# Side-chain replacements in a minibinder against a DUF4333 protein

The target was a DUF4333 domain-containing protein from Actinomycetes, or possibly one domain of it: MIEQLKYELRRRTVEMAGTPGRTTATCDKDSVAAAKGAKVTCTVTYEGIKVTWPVTIQDPSFGGLMLSYKAEPSTGILTEKGAIADFWANQHDSGTDLRCDDMPEVKTVPLGKKTGYRCTYLAKDDIDDKPIWVTQNLIVRDNGPHFVV

The starting design was a 76-residue minibinder: DEEFIKKLLENNAFTMVVVENDDDVIDSMSMEELEKTLDQLLRFLKLLKGKYPERRRQVRQLISKIEARIEELESQ

Folding the sequences together gives this model.
């Protein structure tokens, strides 16, 4: 069960970072009870950056063959590549000249708060066909980078 | 049973682990429990289609073990 948790938390950490990277994982116990309320804290290292994942075992399912768990990361991971890839994936059909602020290759950030980094794209006003710049702020959530106005 | 699957999706059904004593759990199940669990796992496998290849592999392994156990009991 611990090895499955490590694998899943490594995958979720990469998903949060928004780009592939080297991961390792350690947990504070070699085993965790197969019971609701059992706890273990795991740490994932992504490209040298540590993220703590407190895990709580939840309800059983499938006749007791599987257990749900709850885990949320202690911090977010900002990556330049992940942020750019997400912005492009969501905005490449909204406009042109996609540009972003200079960002670090990798950095720890608070979850769910504006990071201070922004990306822009050039669009046309449908009414008067004039160019307008649209600016969006990068926020990191547990499922990856997001851009908001 | 469909209500059960919907509740799994609502409760982050993709954040799960397989128990280490799965063979012992399967060996303790009645035929009725085995058949119900098999149906639930087959429905779960459909929900995982196109996502989480490692999770799908684990679910298929559980299905295979349950199917083998059902066949064993039917031959007794």
């Amino acid at each position: 069960m611990i090895e499955q948790l490590k694998y899943e938390l490594r995958r979720r950490t990469v998903e949060m970072a928004g780009t592939p990277g080297r991961t390792t994982a350690t947990c504070d116990k070699d085993s965790v009870a197969a019971a609701k309320g059992a706890k273990v804290t795991c740490t994932v290292t992504y490209e040298g950056i540590k993220v703590t994942w407190p895990v709580t075992i939840q309800d059983p399912s499938f006749g007791g063959l599987m257990l749900s768990y709850k885990a949320e990361p202690s911090t977010g991971i900002l990556t330049e590549k992940g942020a750019i890839a997400d912005f492009w994936a969501n905005q490449h059909d909204s406009g042109t000249d996609l540009r972003c602020d200079d960002m670090p290759e990798v950095k720890t950030v608070p979850l769910g708060k504006k990071t201070g980094y922004r990306c822009t794209y050039l669009a046309k006003d449908d009414i008067d066909d004039k160019p307008i710049w649209v600016t969006q702020n990068l926020i990191v959530r547990d499922n990856g980078p997001h851009f908001v106005v | 049973d469909e209500e059960f699957i919907k509740k799994l999706l609502e409760n982050n059904a993709f954040t799960m682990v397989v128990v280490e004593n799965d063979d012992d759990v399967i060996d303790s199940m009645s035929m009725e429990e085995l058949e119900k669990t098999l149906d639930q796992l087959l429905r779960f496998l459909k929900l995982l289609k196109g996502k989480y290849p490692e999770r799908r592999r684990q679910v298929r392994q559980l299905i295979s073990k349950i199917e083998a156990r059902i066949e064993e009991l039917e031959s007794q």

The site combined a target helix bearing Q4, Y7 and E8 with a largely hydrophobic stretch of strand and loop from F62 to Y69. Binder residues 15–19 ran along this stretch, forming backbone hydrogen bonds with target L65, L67 and Y69, while the binder's helices gathered around target F62 and L65. All structures and outcomes were predicted computationally, and none was tested experimentally.

Each step was made from, and compared with, the best design so far, called the reference. Residues belong to the binder unless identified as the target's.

## 1. V17P, T37V and L41A

With V17P, T37V and L41A, the modelled interface deteriorated sharply, and the binder could not be placed reliably. V17 had touched target M1, Q4, L5 and Y69 and paired its backbone with target L67, while T37 and L41 had lain against target F62. Proline lacks an amide hydrogen and may have broken the strand pairing, although its effect was not isolated.

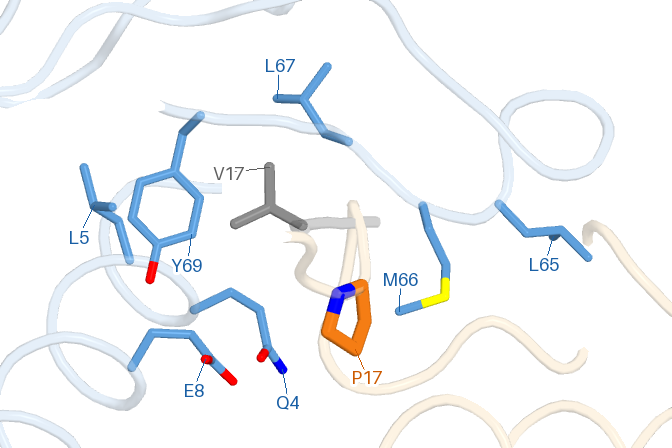
V17P, with the old side chain in gray, the new one in orange, and target residues including Q4, L5, L67 and Y69 in blue. In every panel, a dashed line is a polar contact in that particular model; the text counts only contacts that most of the models share.

## 2. L8I, V17Y and Q40W

Combining L8I, V17Y and Q40W gave a far poorer predicted binder with no dependable placement. L8 and Q40 had both contacted target F62. The large rings introduced at 17 and 40 may have crowded the interface, but any of the three replacements could have been responsible.

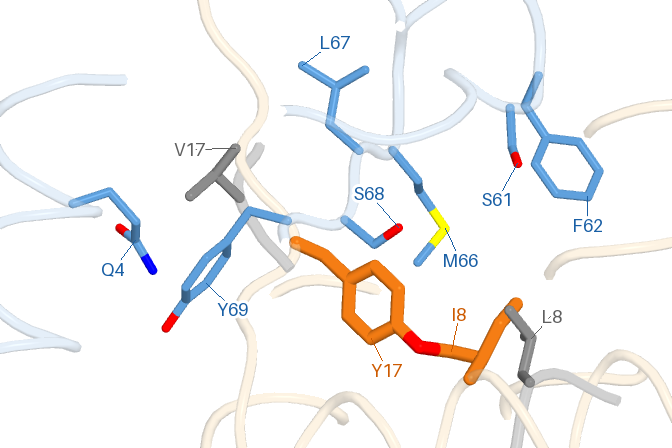
V17Y and L8I, with target Q4, F62, L67 and Y69.

## 3. F44Q

F44Q alone made the modelled interface deteriorate. Glutamine still touched target F62, as phenylalanine had, but R55 lost contact with target M66 and Q58 lost its hydrogen bond to target Q4. A polar amide was probably a less suitable partner for the target's aromatic ring than a nonpolar side chain.

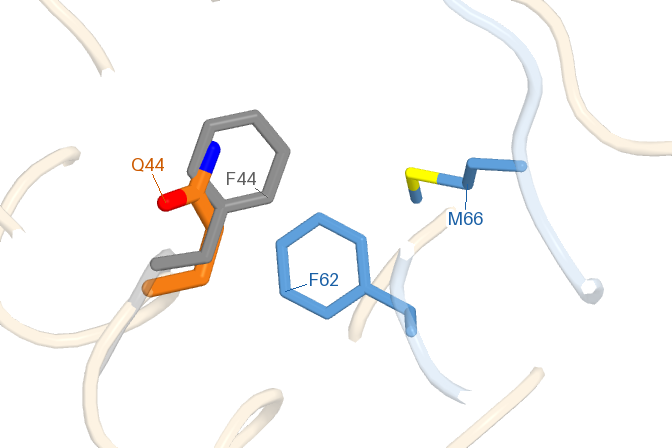
F44Q beside target F62 and M66.

## 4. V19T

The single replacement V19T produced a much poorer predicted binder, whose position on the target was uncertain. V19 had rested against target L65 and L67 and made a backbone hydrogen bond to the former. Threonine has nearly the shape of valine, which suggests that the cost lay in putting a hydroxyl against two leucines.

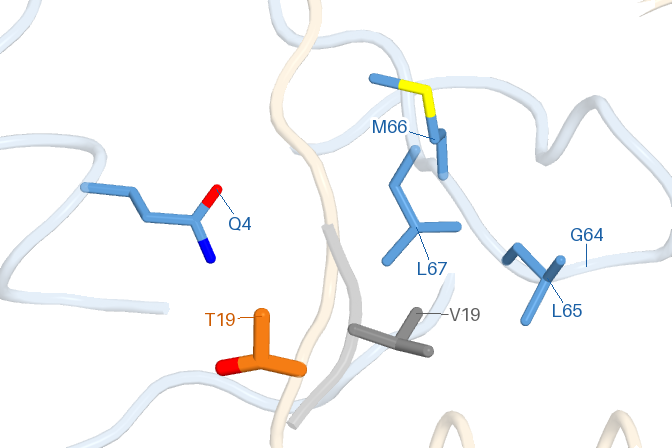
V19T, overlaid on the reference pose, near target L65, M66 and L67.

## 5. T15M, V18S and V25H

After T15M, V18S and V25H, the modelled interface deteriorated greatly, leaving no trustworthy arrangement of the complex. T15 had contacted target Y69, V18 target M66, and V25 target L65. Exchanging both valines for polar residues plausibly weakened hydrophobic packing, though a contribution from methionine could not be excluded.

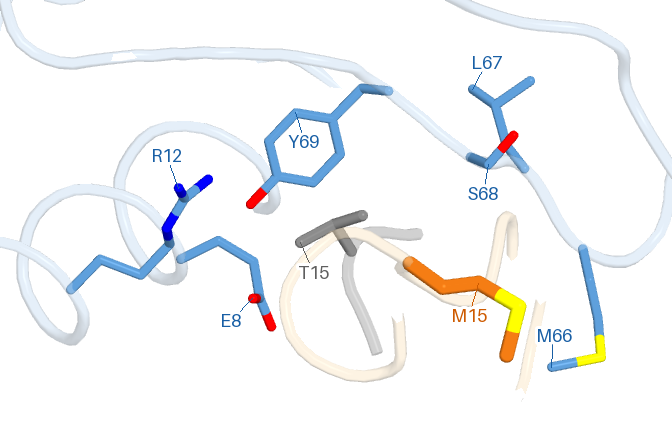
T15M with target E8, R12 and Y69.

## 6. V17A, V18L and E20K

The variant carrying V17A, V18L and E20K was a far poorer predicted binder and could not be positioned with confidence. The valines had formed the middle of the paired strand, and E20 had hydrogen-bonded to the backbone of target M1. Lost bulk at 17, altered shape at 18 and reversed charge at 20 were all possible causes.

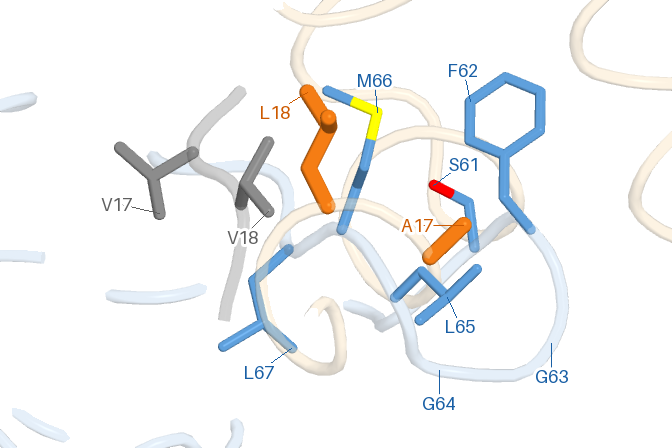
V17A and V18L, overlaid on the reference pose, with target residues S61 to L67.

## 7. T15P

T15P improved the modelled interface and was carried forward. Like threonine, proline lay against target Y69 and shared a backbone hydrogen bond with it, which proline can do through its carbonyl. The unchanged contacts did not explain the gain, although the ring may have stiffened the loop leading into the strand.

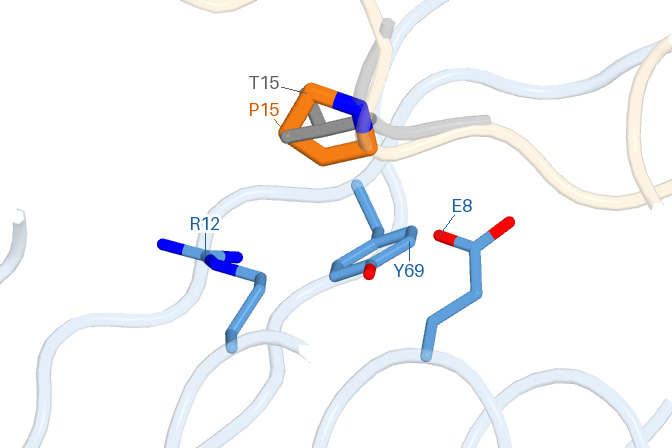
T15P near target E8, R12 and Y69.

## 8. E2N, M16L and E20D

Together, E2N, M16L and E20D yielded a better predicted binder, which became the reference. Position 16 kept its contact with target M66 and exchanged target F62 for S68. D20 preserved the hydrogen bond to the backbone of target M1 and also rested against that residue. Position 2 had no persistent contact before or after, so the other two replacements were the likelier contributors.

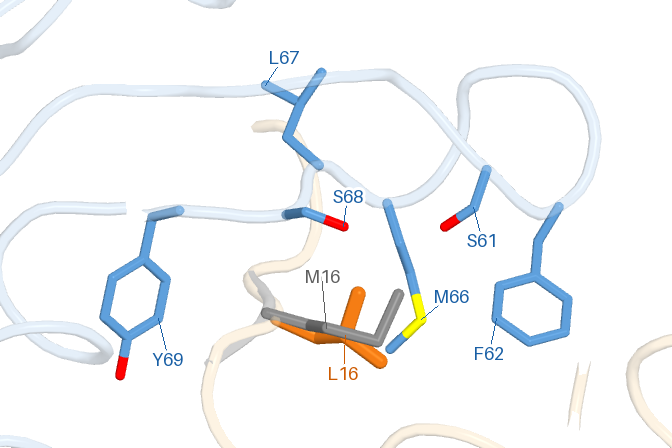
M16L among target F62, M66 and S68.

## 9. F14W, V18S and L62M

The modelled interface deteriorated with F14W, V18S and L62M. S18 retained the backbone hydrogen bond to target Q4 but lost valine's contact with target M66. M62 reached target M66 as well as L65, and position 14 went from grazing target E8 to grazing target Y69.

Elsewhere, R55 replaced Q58 in bonding to target Q4, V19 parted from target L67, and E54 from target Y7. Looser packing along the strand may have outweighed the new contacts.

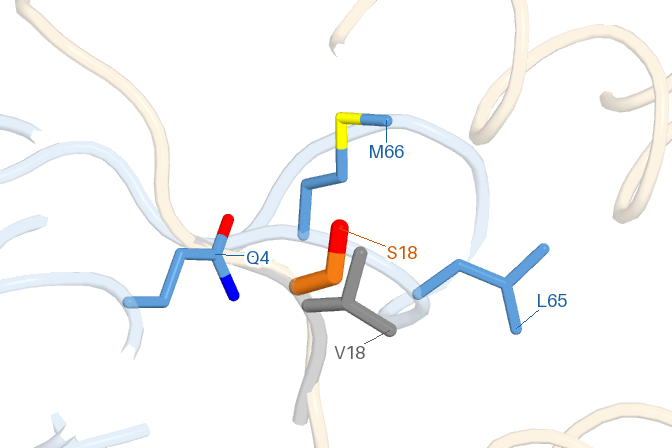
V18S with target Q4, L65 and M66.

## 10. F4Q, V18I and L62K

F4Q, V18I and L62K resulted in a much poorer predicted binder that lacked a reliable placement. In the reference, F4 touched target S61 and F62, V18 touched target M66, and L62 touched target L65. Bringing an amide and a charge to this hydrophobic surface may have been costly, as may the extra bulk at 18.

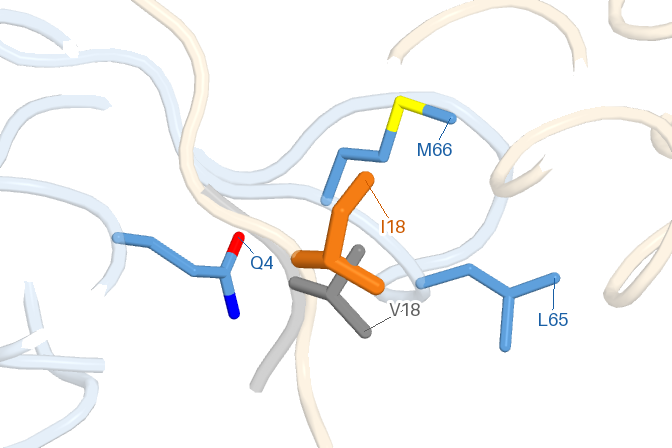
V18I beside target Q4, L65 and M66.

## 11. F44L and Q58L

With F44L and Q58L the modelled interface improved, and both replacements were kept. L44 maintained contact with target F62 and added target M66, while L58 traded a hydrogen bond to target Q4 for packing against it. The F14 backbone gained a hydrogen bond to target E8, and P15 lost its packing against target Y69. Taken with step 3, this suggested that position 44 needed nonpolar character more than a ring, though neither leucine was tested alone.

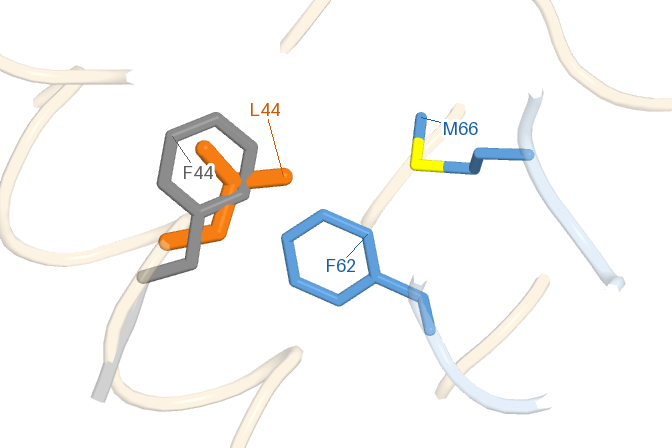
F44L next to target F62 and M66.

## 12. I26G

I26G caused the modelled interface to deteriorate severely, and the binder's position became uncertain. I26 had helped cover target L65. Glycine removed that side chain and, being flexible, may also have destabilized the binder's second helix.

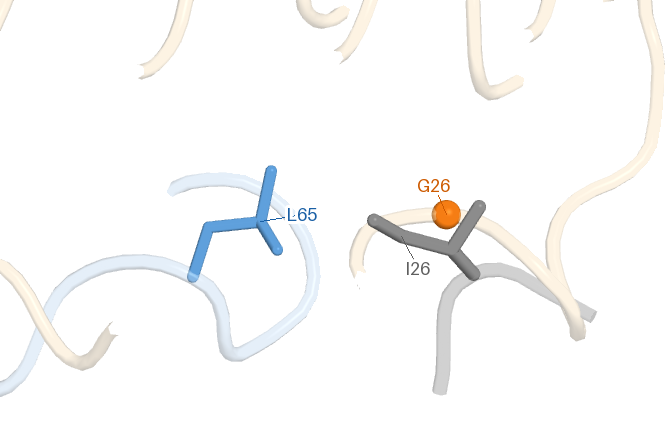
I26G and target L65.

## 13. F4V, Q40D and E54R

Introducing F4V, Q40D and E54R made a poorer predicted binder. Position 40 still touched target F62, position 54 still touched target Y7, and position 4 had no lasting contact in either design. The contacts therefore offered no explanation, although a carboxylate beside the target's phenylalanine could have been unfavorable.

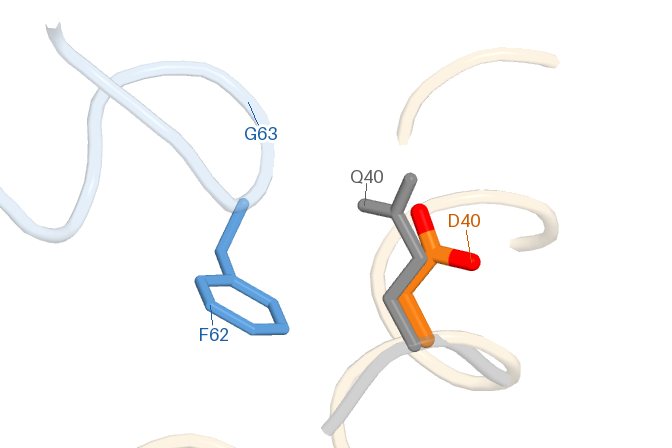
Q40D near target F62 and G63.

## 14. R55L

On its own, R55L gave a far poorer predicted binder. Arginine had formed a salt bridge with target E8 and a hydrogen bond to the backbone of target Q4, whereas leucine only brushed target Q4 and M66. The binder shifted, bringing F4 against target S61, F62 and M66. Backbone hydrogen bonds were lost between N12 and target R11, and between F14 and target E8 and Y69. Arginine thus appeared to anchor the binder to the target helix.

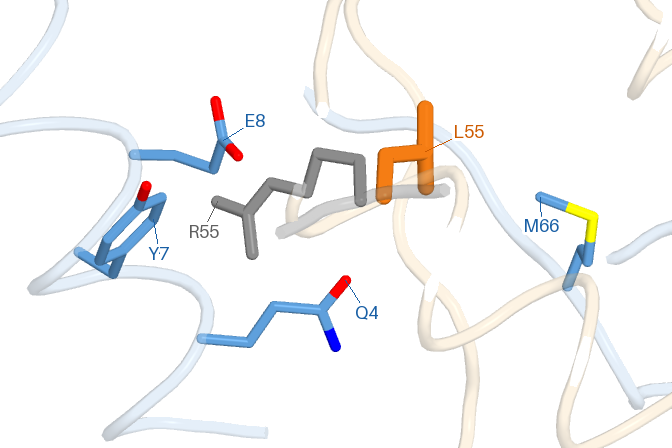
R55L with target Q4, Y7, E8 and M66.

## 15. P53A and R55L

When P53A accompanied R55L, the modelled interface again deteriorated sharply. The salt bridge disappeared and the binder shifted, with the same gains and losses as in step 14. Position 53 had no stable target contact as either residue, and alanine did not make up for the missing arginine.

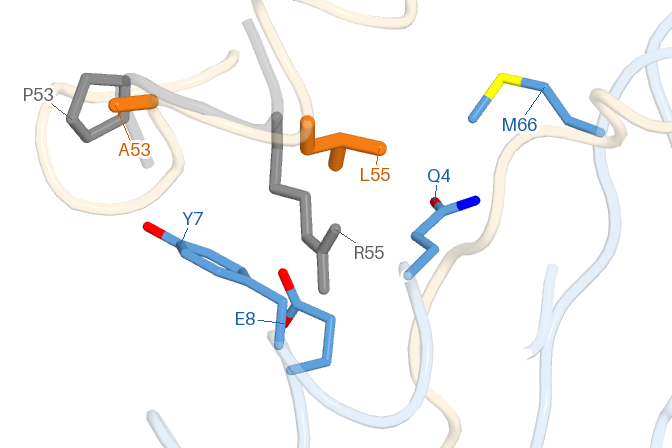
R55L and P53A, with target Q4, Y7, E8 and M66.

## 16. D20N and I66V

The pair D20N and I66V led to a poorer predicted binder. N20 kept the hydrogen bond to the backbone of target M1 but no longer packed against that residue, and T37 lost contact with target F62. Position 66 only skimmed target L65 in both designs. A negative charge at 20 may suit the target's amino terminus, but this was not tested in isolation.

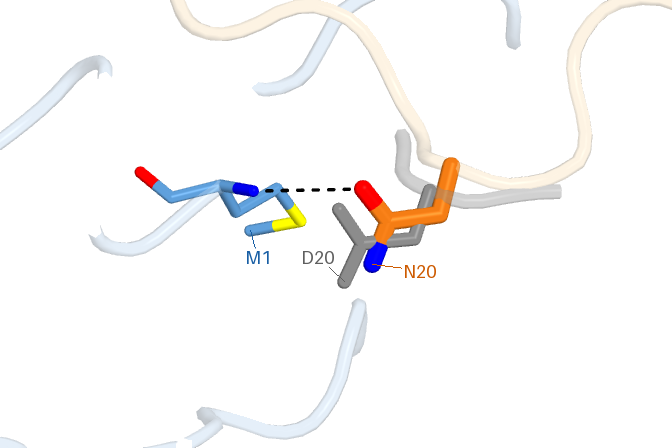
D20N beside target M1.

## The resulting design

The best design overall came from step 11 and carried E2N, T15P, M16L, E20D, F44L and Q58L: DNEFIKKLLENNAFPLVVVDNDDDVIDSMSMEELEKTLDQLLRLLKLLKGKYPERRRLVRQLISKIEARIEELESQ

It was a far better predicted binder than the starting design, and its interface was modelled with confidence.

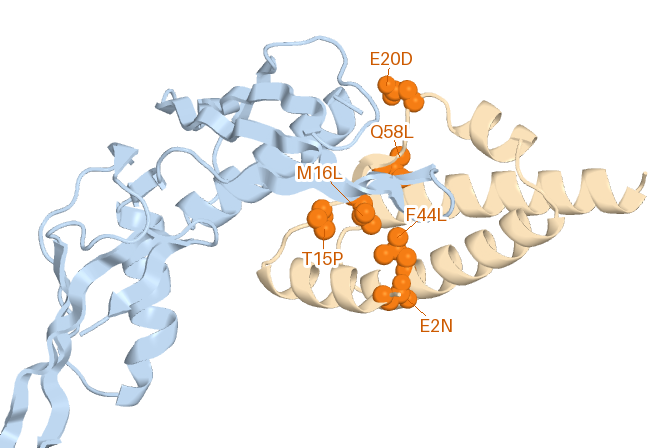
The whole final complex, with the target in pale blue, the binder in pale orange, and side chains that differ from the start as orange spheres.

## What this target wants from a binder

The predictions favored a short hydrophobic strand paired with the backbone of target L65 to Y69, with proline at 15, leucine at 16 and valines at 17–19. Around it, they favored nonpolar cover for target L65 from V19, V25, I26, M29 and L62, and for target F62 from L41 and L44, supported by T37 and Q40. On the target helix, the preferred arrangement had R55 paired with target E8 and L58 against target Q4, with an acidic residue at 20 beside target M1.

Single replacements argued most clearly against polar side chains at 19 or 44, glycine at 26, and the exchange of arginine for leucine at 55. Every variant altered at 17 or 18 was also a poorer predicted binder, although each carried other replacements, so valine remained the best-supported choice at both positions.